A binder for this site on the tail assembly chaperone faced two kinds of chemistry side by side. The target's helices presented a greasy surface rich in methionine, while the loops beside them carried charged groups, mostly acidic, and exposed backbone. The problem was to cover the nonpolar surface without burying polar groups that had no partner.

Target sequence: MSKIVNITDKLNFEENPALQIGEMQVEVHADAETVLRLMGTFKDKDEADINTVTEMMGLLFDPEAVEQLCAMKKDGKKLSAKSLMVIVQEAMNLVMGEDSPGEQ

Starting nanobody (VHH) sequence: QWQLVESGGGLVQAGGSLRLSCTASGFIAGIFPTGWYRQTAGNEREWVAPILSKGITEYADSVKGRFTISRDNAKNTVYLQMNSLKPEDTAVYYCATIGLLPGRIRVYWGQGTPVTVSS

Predicted starting complex, target first:
Amino acid sequence: MSKIVNITDKLNFEENPALQIGEMQVEVHADAETVLRLMGTFKDKDEADINTVTEMMGLLFDPEAVEQLCAMKKDGKKLSAKSLMVIVQEAMNLVMGEDSPGEQ
Amino acid sequence: QWQLVESGGGLVQAGGSLRLSCTASGFIAGIFPTGWYRQTAGNEREWVAPILSKGITEYADSVKGRFTISRDNAKNTVYLQMNSLKPEDTAVYYCATIGLLPGRIRVYWGQGTPVTVSS
Repeated sequence: MSKIVNITDKLNFEENPALQIGEMQVEVHADAETVLRLMGTFKDKDEADINTVTEMMGLLFDPEAVEQLCAMKKDGKKLSAKSLMVIVQEAMNLVMGEDSPGEQ
Repeated sequence: QWQLVESGGGLVQAGGSLRLSCTASGFIAGIFPTGWYRQTAGNEREWVAPILSKGITEYADSVKGRFTISRDNAKNTVYLQMNSLKPEDTAVYYCATIGLLPGRIRVYWGQGTPVTVSS
């Protein structure tokens, strides 16, 4: 007689965190595979440039969220490259760090 | 400034064990060891075992059951316990950390600690 045990209730499934950007809540992918791929974006360099930030956005967020962020406007203006960096940094902090950004 | 120091590498016979340490020292808040990587000659660095802020870990298939990553937050140190070592584990082992600075995202790599596993 085979015994089947359901252990689903004993498991801890981590929920992804989210960022609030204006009216939009954006889920952030906070799993180990995402961390691995994020590190891969740095393979030939030690610092993120705009191409690296773009790759990171595709890893951290769903494709729909990336399209919405890229189309987002305030007072007729799109998000600047610096603002996209801030968004990526805040998402990275949710995935990687327990410390506040810039704390020394 | 600050520095990332790997230690514990060396020469060991197959079947043996080594414990690697990665310590971030100096004054940089928000520095967080992301895990261990390794590089064999002529190849890209490969992932071995990341560790996340919540302690979630993963292992490359080639090391599962033999390697264990752990963290001591009080010492700002990440360890890699390597058991049942094989010649194919021969590589330079690196730890890495990511710094989230105003307007900048940087990866910091250590110098690496060589591990040689002899037959």

All structures and binding outcomes here were predicted by computer, and none was measured. Each design was made from, and compared with, the current lead, initially the starting nanobody. Mutations always refer to the binder.

## Design 1: Gly103Ala

Gly103, in CDR3, only grazed target Met85 and Gln89. Put simply, Gly103Ala was predicted to make the binder stick less tightly. The variant could not be placed reliably on the target, so its contacts were unknown. The loop may have needed a backbone shape that glycine adopts more easily.

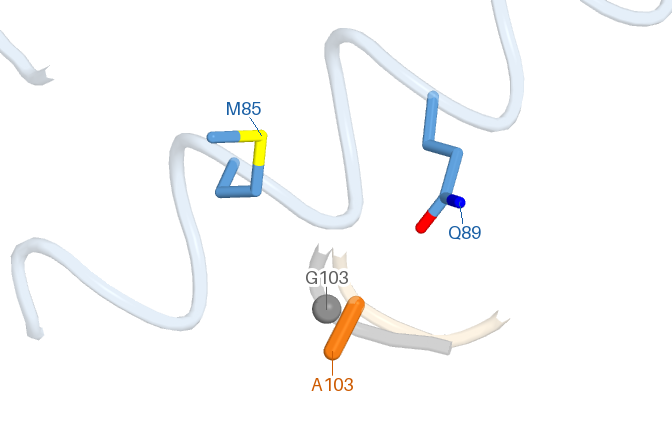
Gly103Ala, with the old residue in gray, the new side chain in orange, and target Met85 and Gln89 in blue. The close-ups each come from a single predicted structure, whose polar contacts are dashed; the text goes by what most predictions agree on, which may be fewer bonds.

## Design 2: Ile28Thr

Ile28, in CDR1, had no consistent contact with the target. For the Ile28Thr variant, predicted binding remained about the same, and the mutation was not kept. Threonine also found no partner, which probably explained the indifference to polarity, although binder Phe32 and Val107 picked up some packing.

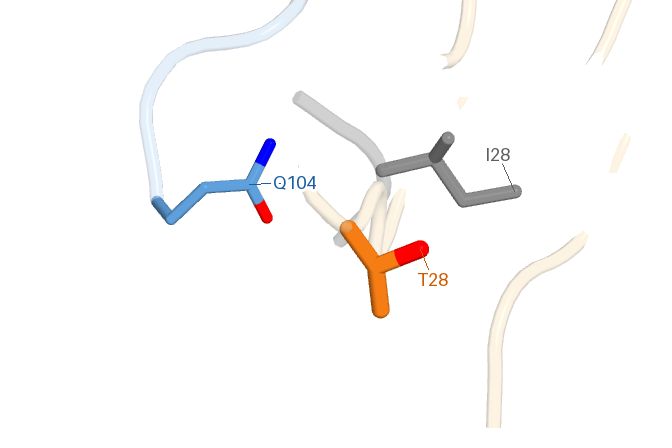
Ile28Thr, shown with target Gln104.

## Design 3: Pro33Val

Pro33, also in CDR1, likewise lacked a steady target contact. With Pro33Val, modelled recognition of the target improved, and this design became the current lead.

The valine packed against target Met96, while binder Ile98 traded target Met92 for Phe42, and binder Phe32 and Arg45 gained contacts. A branched hydrocarbon suits methionine's nonpolar side chain, and removing proline may also have let the loop settle.

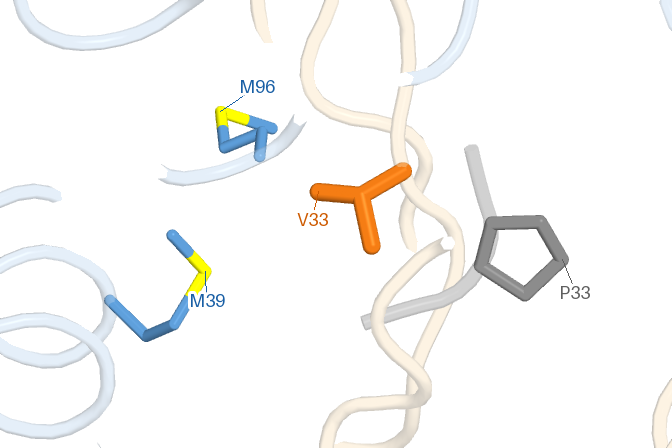
Pro33Val, shown with target Met39 and Met96.

## Design 4: Ile105Gln

Ile105, in CDR3, nestled among target Phe42, Ala48, Met56, Met85 and Gln89, with a backbone hydrogen bond to Ala48. In short, Ile105Gln was predicted to make the binder stick far less tightly. No dependable bound structure emerged. The likely cost was stripping water from a polar amide to place it in a largely nonpolar pocket.

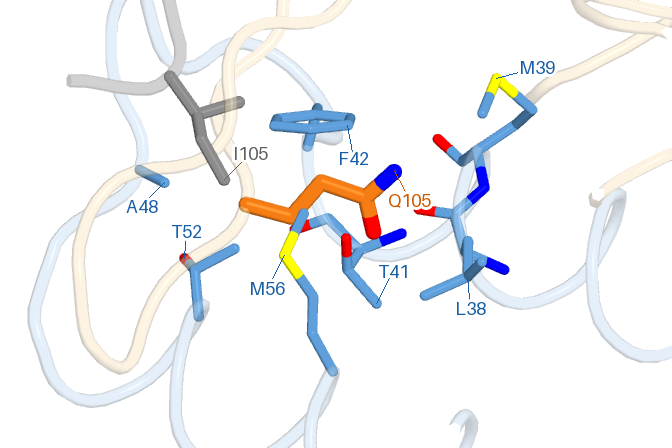
Ile105Gln laid onto the earlier design's pose, with target residues including Met39, Phe42, Ala48 and Met56.

## Design 5: Arg106Asn

Arg106, in CDR3, lay against target Glu47. For the Arg106Asn variant, computed binding deteriorated. Asparagine merely brushed target Asp46 and Glu47. Being shorter and neutral, it probably gave up both reach and attraction to this acidic loop.

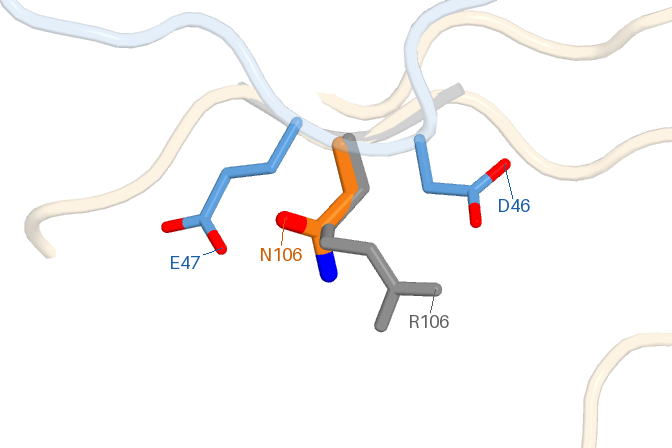
Arg106Asn, shown with target Asp46 and Glu47.

## Design 6: Ser53Leu

Ser53, in CDR2, hydrogen-bonded to the backbone of target Met96 and Gly97 and touched Glu98. Once Ser53Leu was made, predicted recognition declined.

Leucine made only glancing contact with target Met96. The binder shifted, and its Arg45 and Trp109 left target Asp44. A small polar residue apparently suited this stretch of exposed backbone better than a bulky hydrocarbon did.

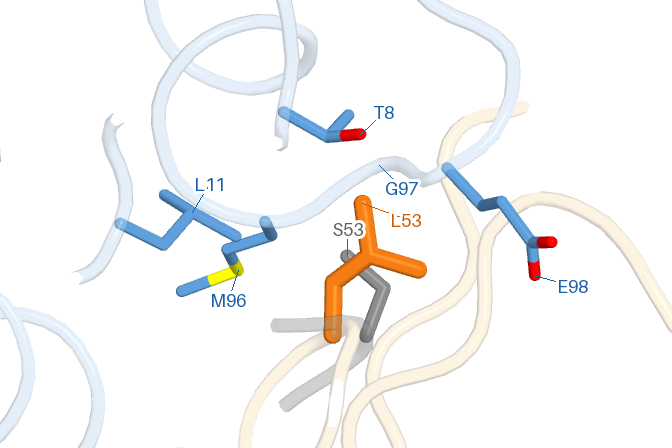
Ser53Leu, with target residues including Met96, Gly97 and Glu98.

## Design 7: Phe32Tyr

Phe32, in CDR1, shared a backbone hydrogen bond with target Glu98 and rested against Ser100. Put simply, Phe32Tyr loosened the binder's predicted hold. Tyrosine kept no steady target contact. Its added hydroxyl may have made the side chain too large or too polar to settle there.

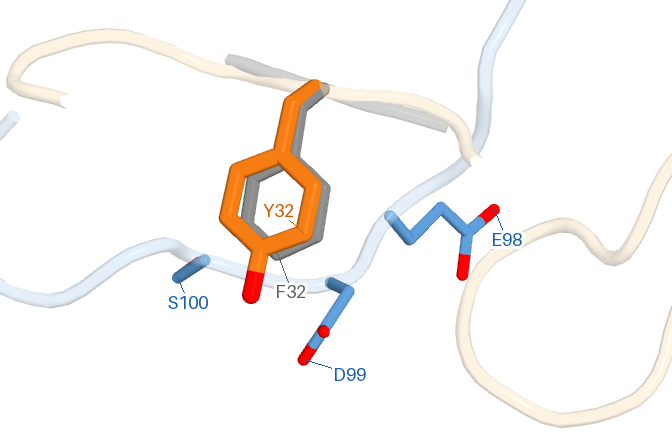
Phe32Tyr, shown with target Glu98, Asp99 and Ser100.

## Design 8: Phe27Tyr

Phe27, in CDR1, made no lasting contact with the target. For the Phe27Tyr variant, modelled binding was essentially unchanged, and the current lead stood. Tyrosine also stayed off the interface, where a hydroxyl presumably mattered little. A salt bridge between binder Glu44 and target Lys43 disappeared without evident cost.

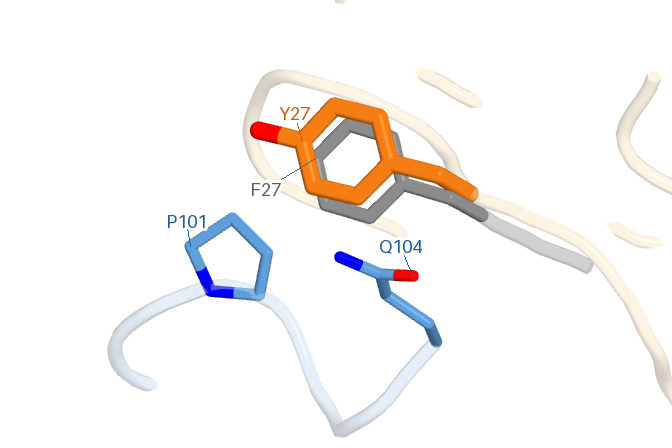
Phe27Tyr, shown with target Pro101 and Gln104.

## Design 9: Ile56Val

Ile56, in CDR2, had no regular partner on the target. With Ile56Val, predicted recognition continued much as before, and isoleucine was retained. Valine had no partner either, so trimming a carbon probably removed nothing the interface used.

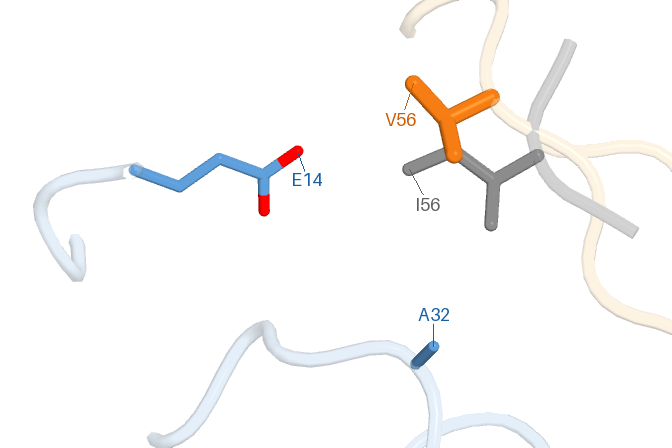
Ile56Val, shown with target Glu14 and Ala32.

## Design 10: Val107Glu

Val107, in CDR3, packed against target Phe42 and Asp46 and paired with the Asp46 backbone through a hydrogen bond. In plain terms, Val107Glu was expected to make the binder stick far less tightly. Its position on the target became uncertain. A carboxylate would probably be repelled by the acidic loop and poorly solvated beside the aromatic ring.

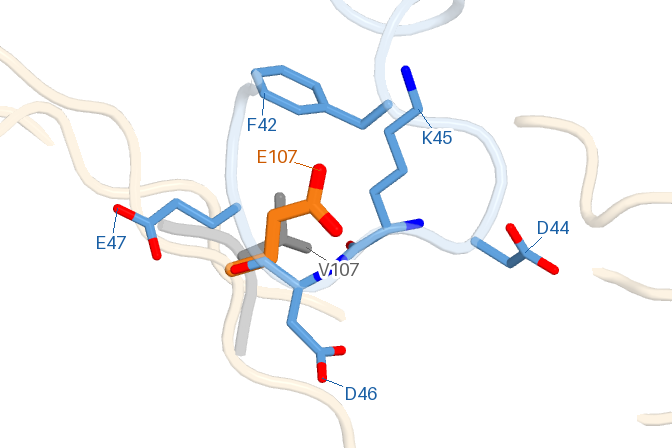
Val107Glu laid onto the earlier design's pose, with target residues including Phe42, Asp44, Asp46 and Glu47.

## Design 11: Val107Tyr

The current lead still held Val107 against target Phe42 and Asp46. For the Val107Tyr variant, predicted binding weakened.

Tyrosine preserved those contacts and the backbone bond, but the binder moved. Its Arg106 gained a salt bridge to target Asp46, while its framework lost contacts with target Lys43 and Asp44. The large ring seemed to fit only at the expense of neighbouring interactions.

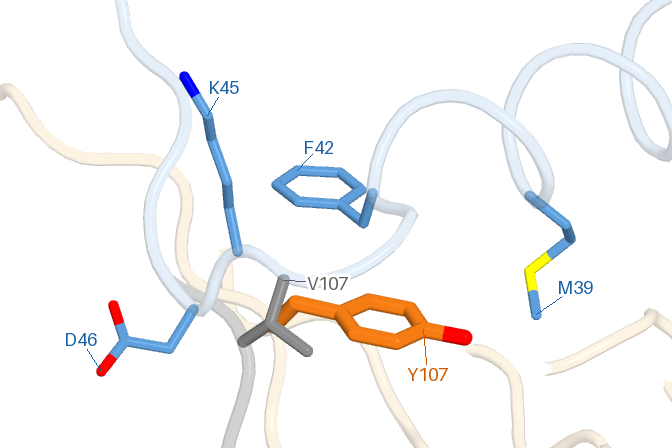
Val107Tyr, shown with target Met39, Phe42, Lys45 and Asp46.

## Design 12: Glu58Tyr

Glu58, in CDR2, leaned on target Leu36. When Glu58Tyr was made, computed recognition improved greatly. This design, which also carried Pro33Val, became the current lead.

Tyrosine spread across target Ala32, Val35 and Leu36, and binder Phe32 gained packing with target Asn93, Met96 and Gly97. The likely lesson was chemical matching: a broad aromatic ring could cover a nonpolar helical patch where a charged carboxylate was costly to bury.

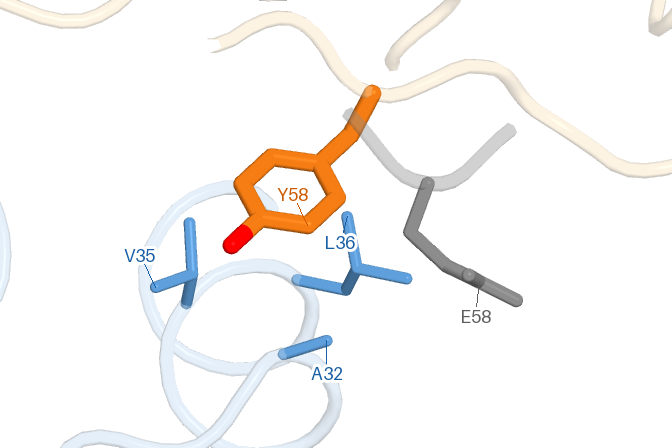
Glu58Tyr, shown with target Ala32, Val35 and Leu36.

## Design 13: Leu52Asn

Leu52, in CDR2, touched target Val35 and Met96. Put simply, Leu52Asn was predicted to leave the binder sticking much as before, and it was not carried forward. Asparagine lost target Val35 but stayed against Met96 and hydrogen-bonded to its backbone. The polar bond, with new packing nearby, may have offset the loss.

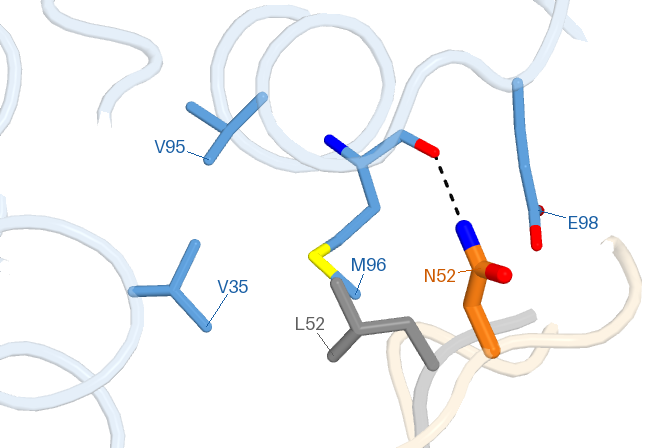
Leu52Asn, shown with target Val35, Val95, Met96 and Glu98.

## Design 14: Ile105Met

Ile105 still occupied the pocket formed by target Phe42, Ala48, Met56, Met85 and Gln89. For the Ile105Met variant, modelled binding deteriorated. Methionine retained the backbone bond and all the packing except that with target Phe42. Nonpolar character alone was apparently insufficient, and the stiffer, branched isoleucine probably fitted better.

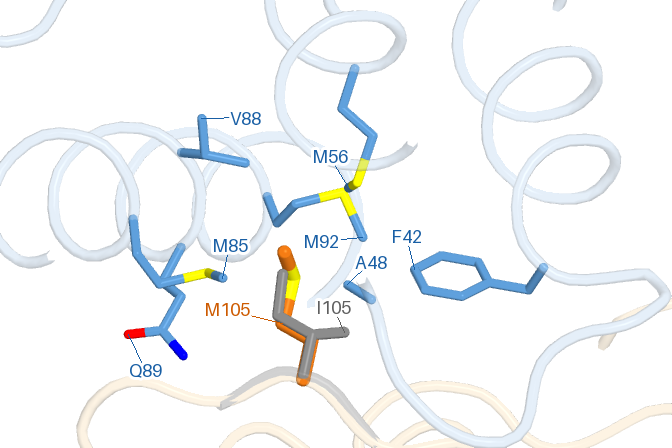
Ile105Met, with target residues including Phe42, Ala48, Met56 and Met85.

## Design 15: Val107Tyr with Tyr58 present

Val107 continued to touch target Phe42 and Asp46 in the current lead, which now carried Tyr58. When Val107Tyr was made in this setting, predicted recognition deteriorated sharply.

Tyrosine additionally reached target Lys45, Glu47 and Ala48. However, binder Ser53 lost its backbone bond to target Met96, and binder Ile98 left target Met39. Extra bulk probably disturbed the wider fit, and the size of the penalty appeared to depend on the surrounding sequence.

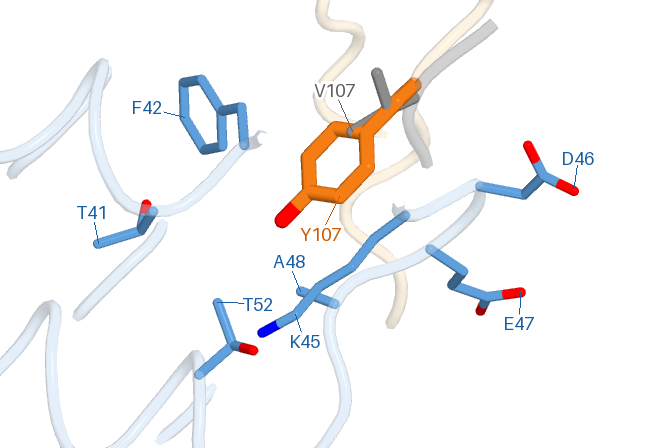
Val107Tyr, with target residues including Phe42, Lys45, Asp46, Glu47 and Ala48.

## Design 16: Phe32Val

Phe32, in CDR1, now lay across target Met92, Asn93, Met96 and Gly97. In short, Phe32Val was predicted to make the binder stick more tightly, and it joined Pro33Val and Glu58Tyr in the current lead.

Valine touched only target Met96, but binder Lys54 gained hydrogen bonds to the backbone of target Leu94 and Val95. A smaller nonpolar residue may have let CDR2 seat better, consistent with the poorer result for tyrosine here.

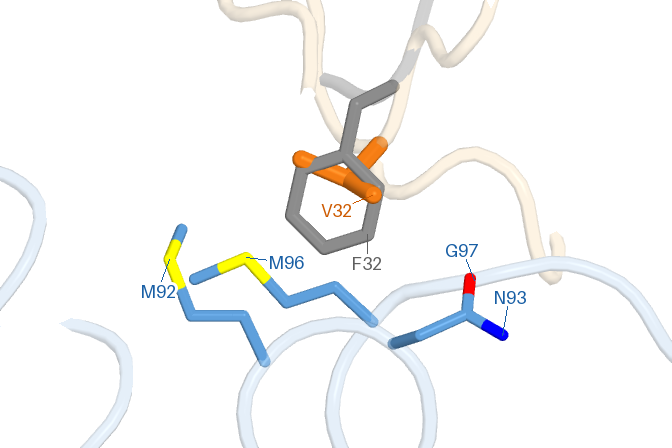
Phe32Val, shown with target Met92, Asn93, Met96 and Gly97.

## Design 17: Val107Ile

Val107 again started against target Phe42 and Asp46. For the Val107Ile variant, computed binding stayed about level, so valine remained. Isoleucine kept the backbone bond and added target Lys45 and Glu47, while some packing elsewhere was lost. The position seemed to tolerate a modest enlargement that preserved branching and nonpolar character.

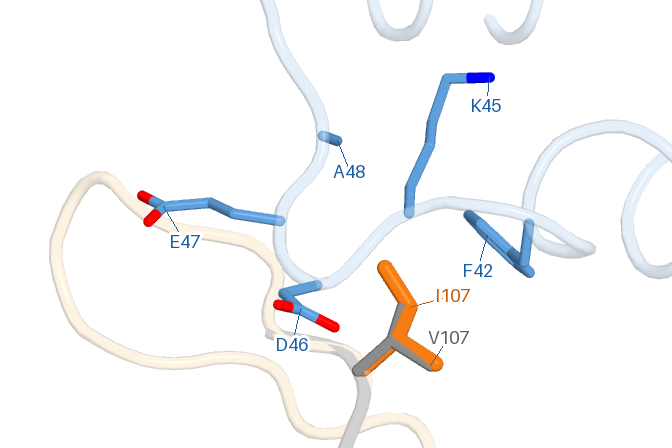
Val107Ile, with target residues including Phe42, Lys45, Asp46 and Glu47.

## Design 18: Leu101Ala

Leu101, in CDR3, used its backbone to hydrogen-bond to target Gln89. With Leu101Ala, predicted recognition was virtually unaltered, and the current lead stood. Alanine made the same bond, suggesting that the leucine side chain contributed little.

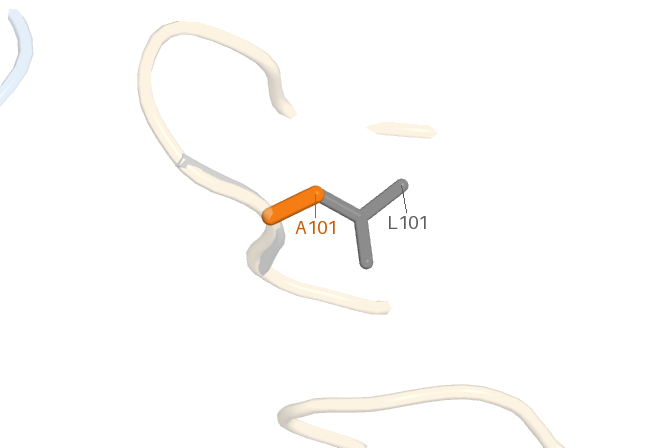
Leu101Ala, with no target residue close enough to be drawn.

## Design 19: Ile105Phe

Ile105 remained surrounded by target Phe42, Ala48, Met56, Met85 and Gln89. Put simply, Ile105Phe weakened the binder's predicted grip. Phenylalanine kept those contacts and the backbone bond, and also reached target Val88 and Met92, so the contacts alone did not explain the decline. The rigid ring may have crowded the pocket.

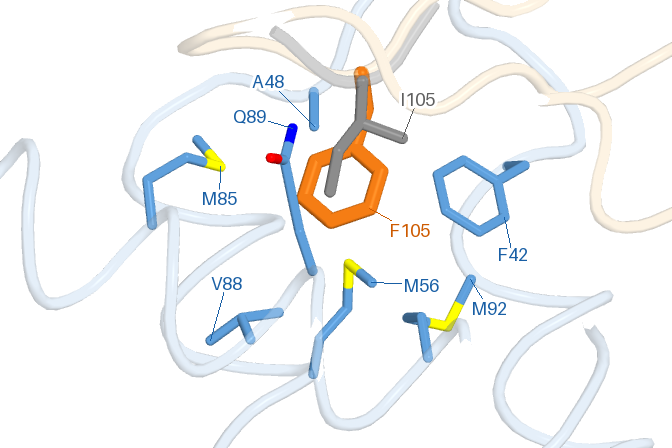
Ile105Phe, with target residues including Phe42, Met56, Val88 and Met92.

## The best design and what the target favored

Design 16 ranked best overall. It combined Phe32Val, Pro33Val and Glu58Tyr, and its confidently modelled interface was predicted to bind far better than that of the starting nanobody.

Final sequence: QWQLVESGGGLVQAGGSLRLSCTASGFIAGIVVTGWYRQTAGNEREWVAPILSKGITYYADSVKGRFTISRDNAKNTVYLQMNSLKPEDTAVYYCATIGLLPGRIRVYWGQGTPVTVSS

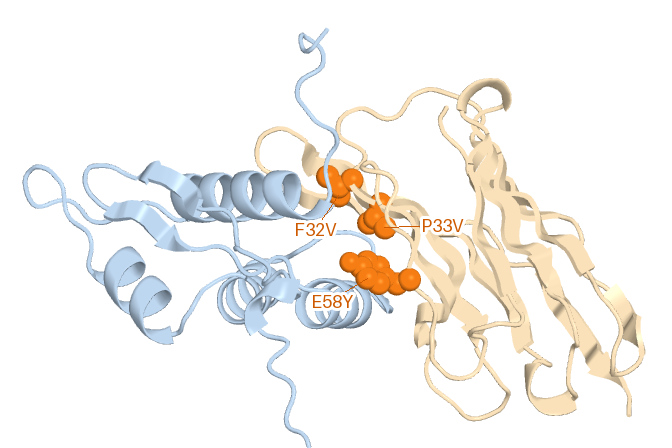
The whole final complex, with the target in pale blue, the binder in pale orange, and side chains that differ from the start as orange spheres.

The predictions favored nonpolar side chains of well-matched size. In the binder's CDR3, that meant isoleucine at 105, in the pocket around target Phe42, Met56 and Met85, and valine or isoleucine at 107. Both positions also hydrogen-bonded to the target's backbone. Tyrosine was favored at binder position 58, over target Ala32, Val35 and Leu36, and valines at binder positions 32 and 33, beside target Met96. Binder Tyr37, Trp47 and Ile98 covered target Met39, although they were never varied.

Around this core, the predictions favored a small serine at binder position 53 against the target's backbone, arginine at 106 beside the acidic loop, and glycine at 103. Binder positions 27, 28, 52, 56 and 101 tolerated the substitution tried at each. The changes to avoid, by these predictions, were a negative charge or a large ring at 107, a polar, unbranched or aromatic replacement at 105, and added bulk at 32 or 53.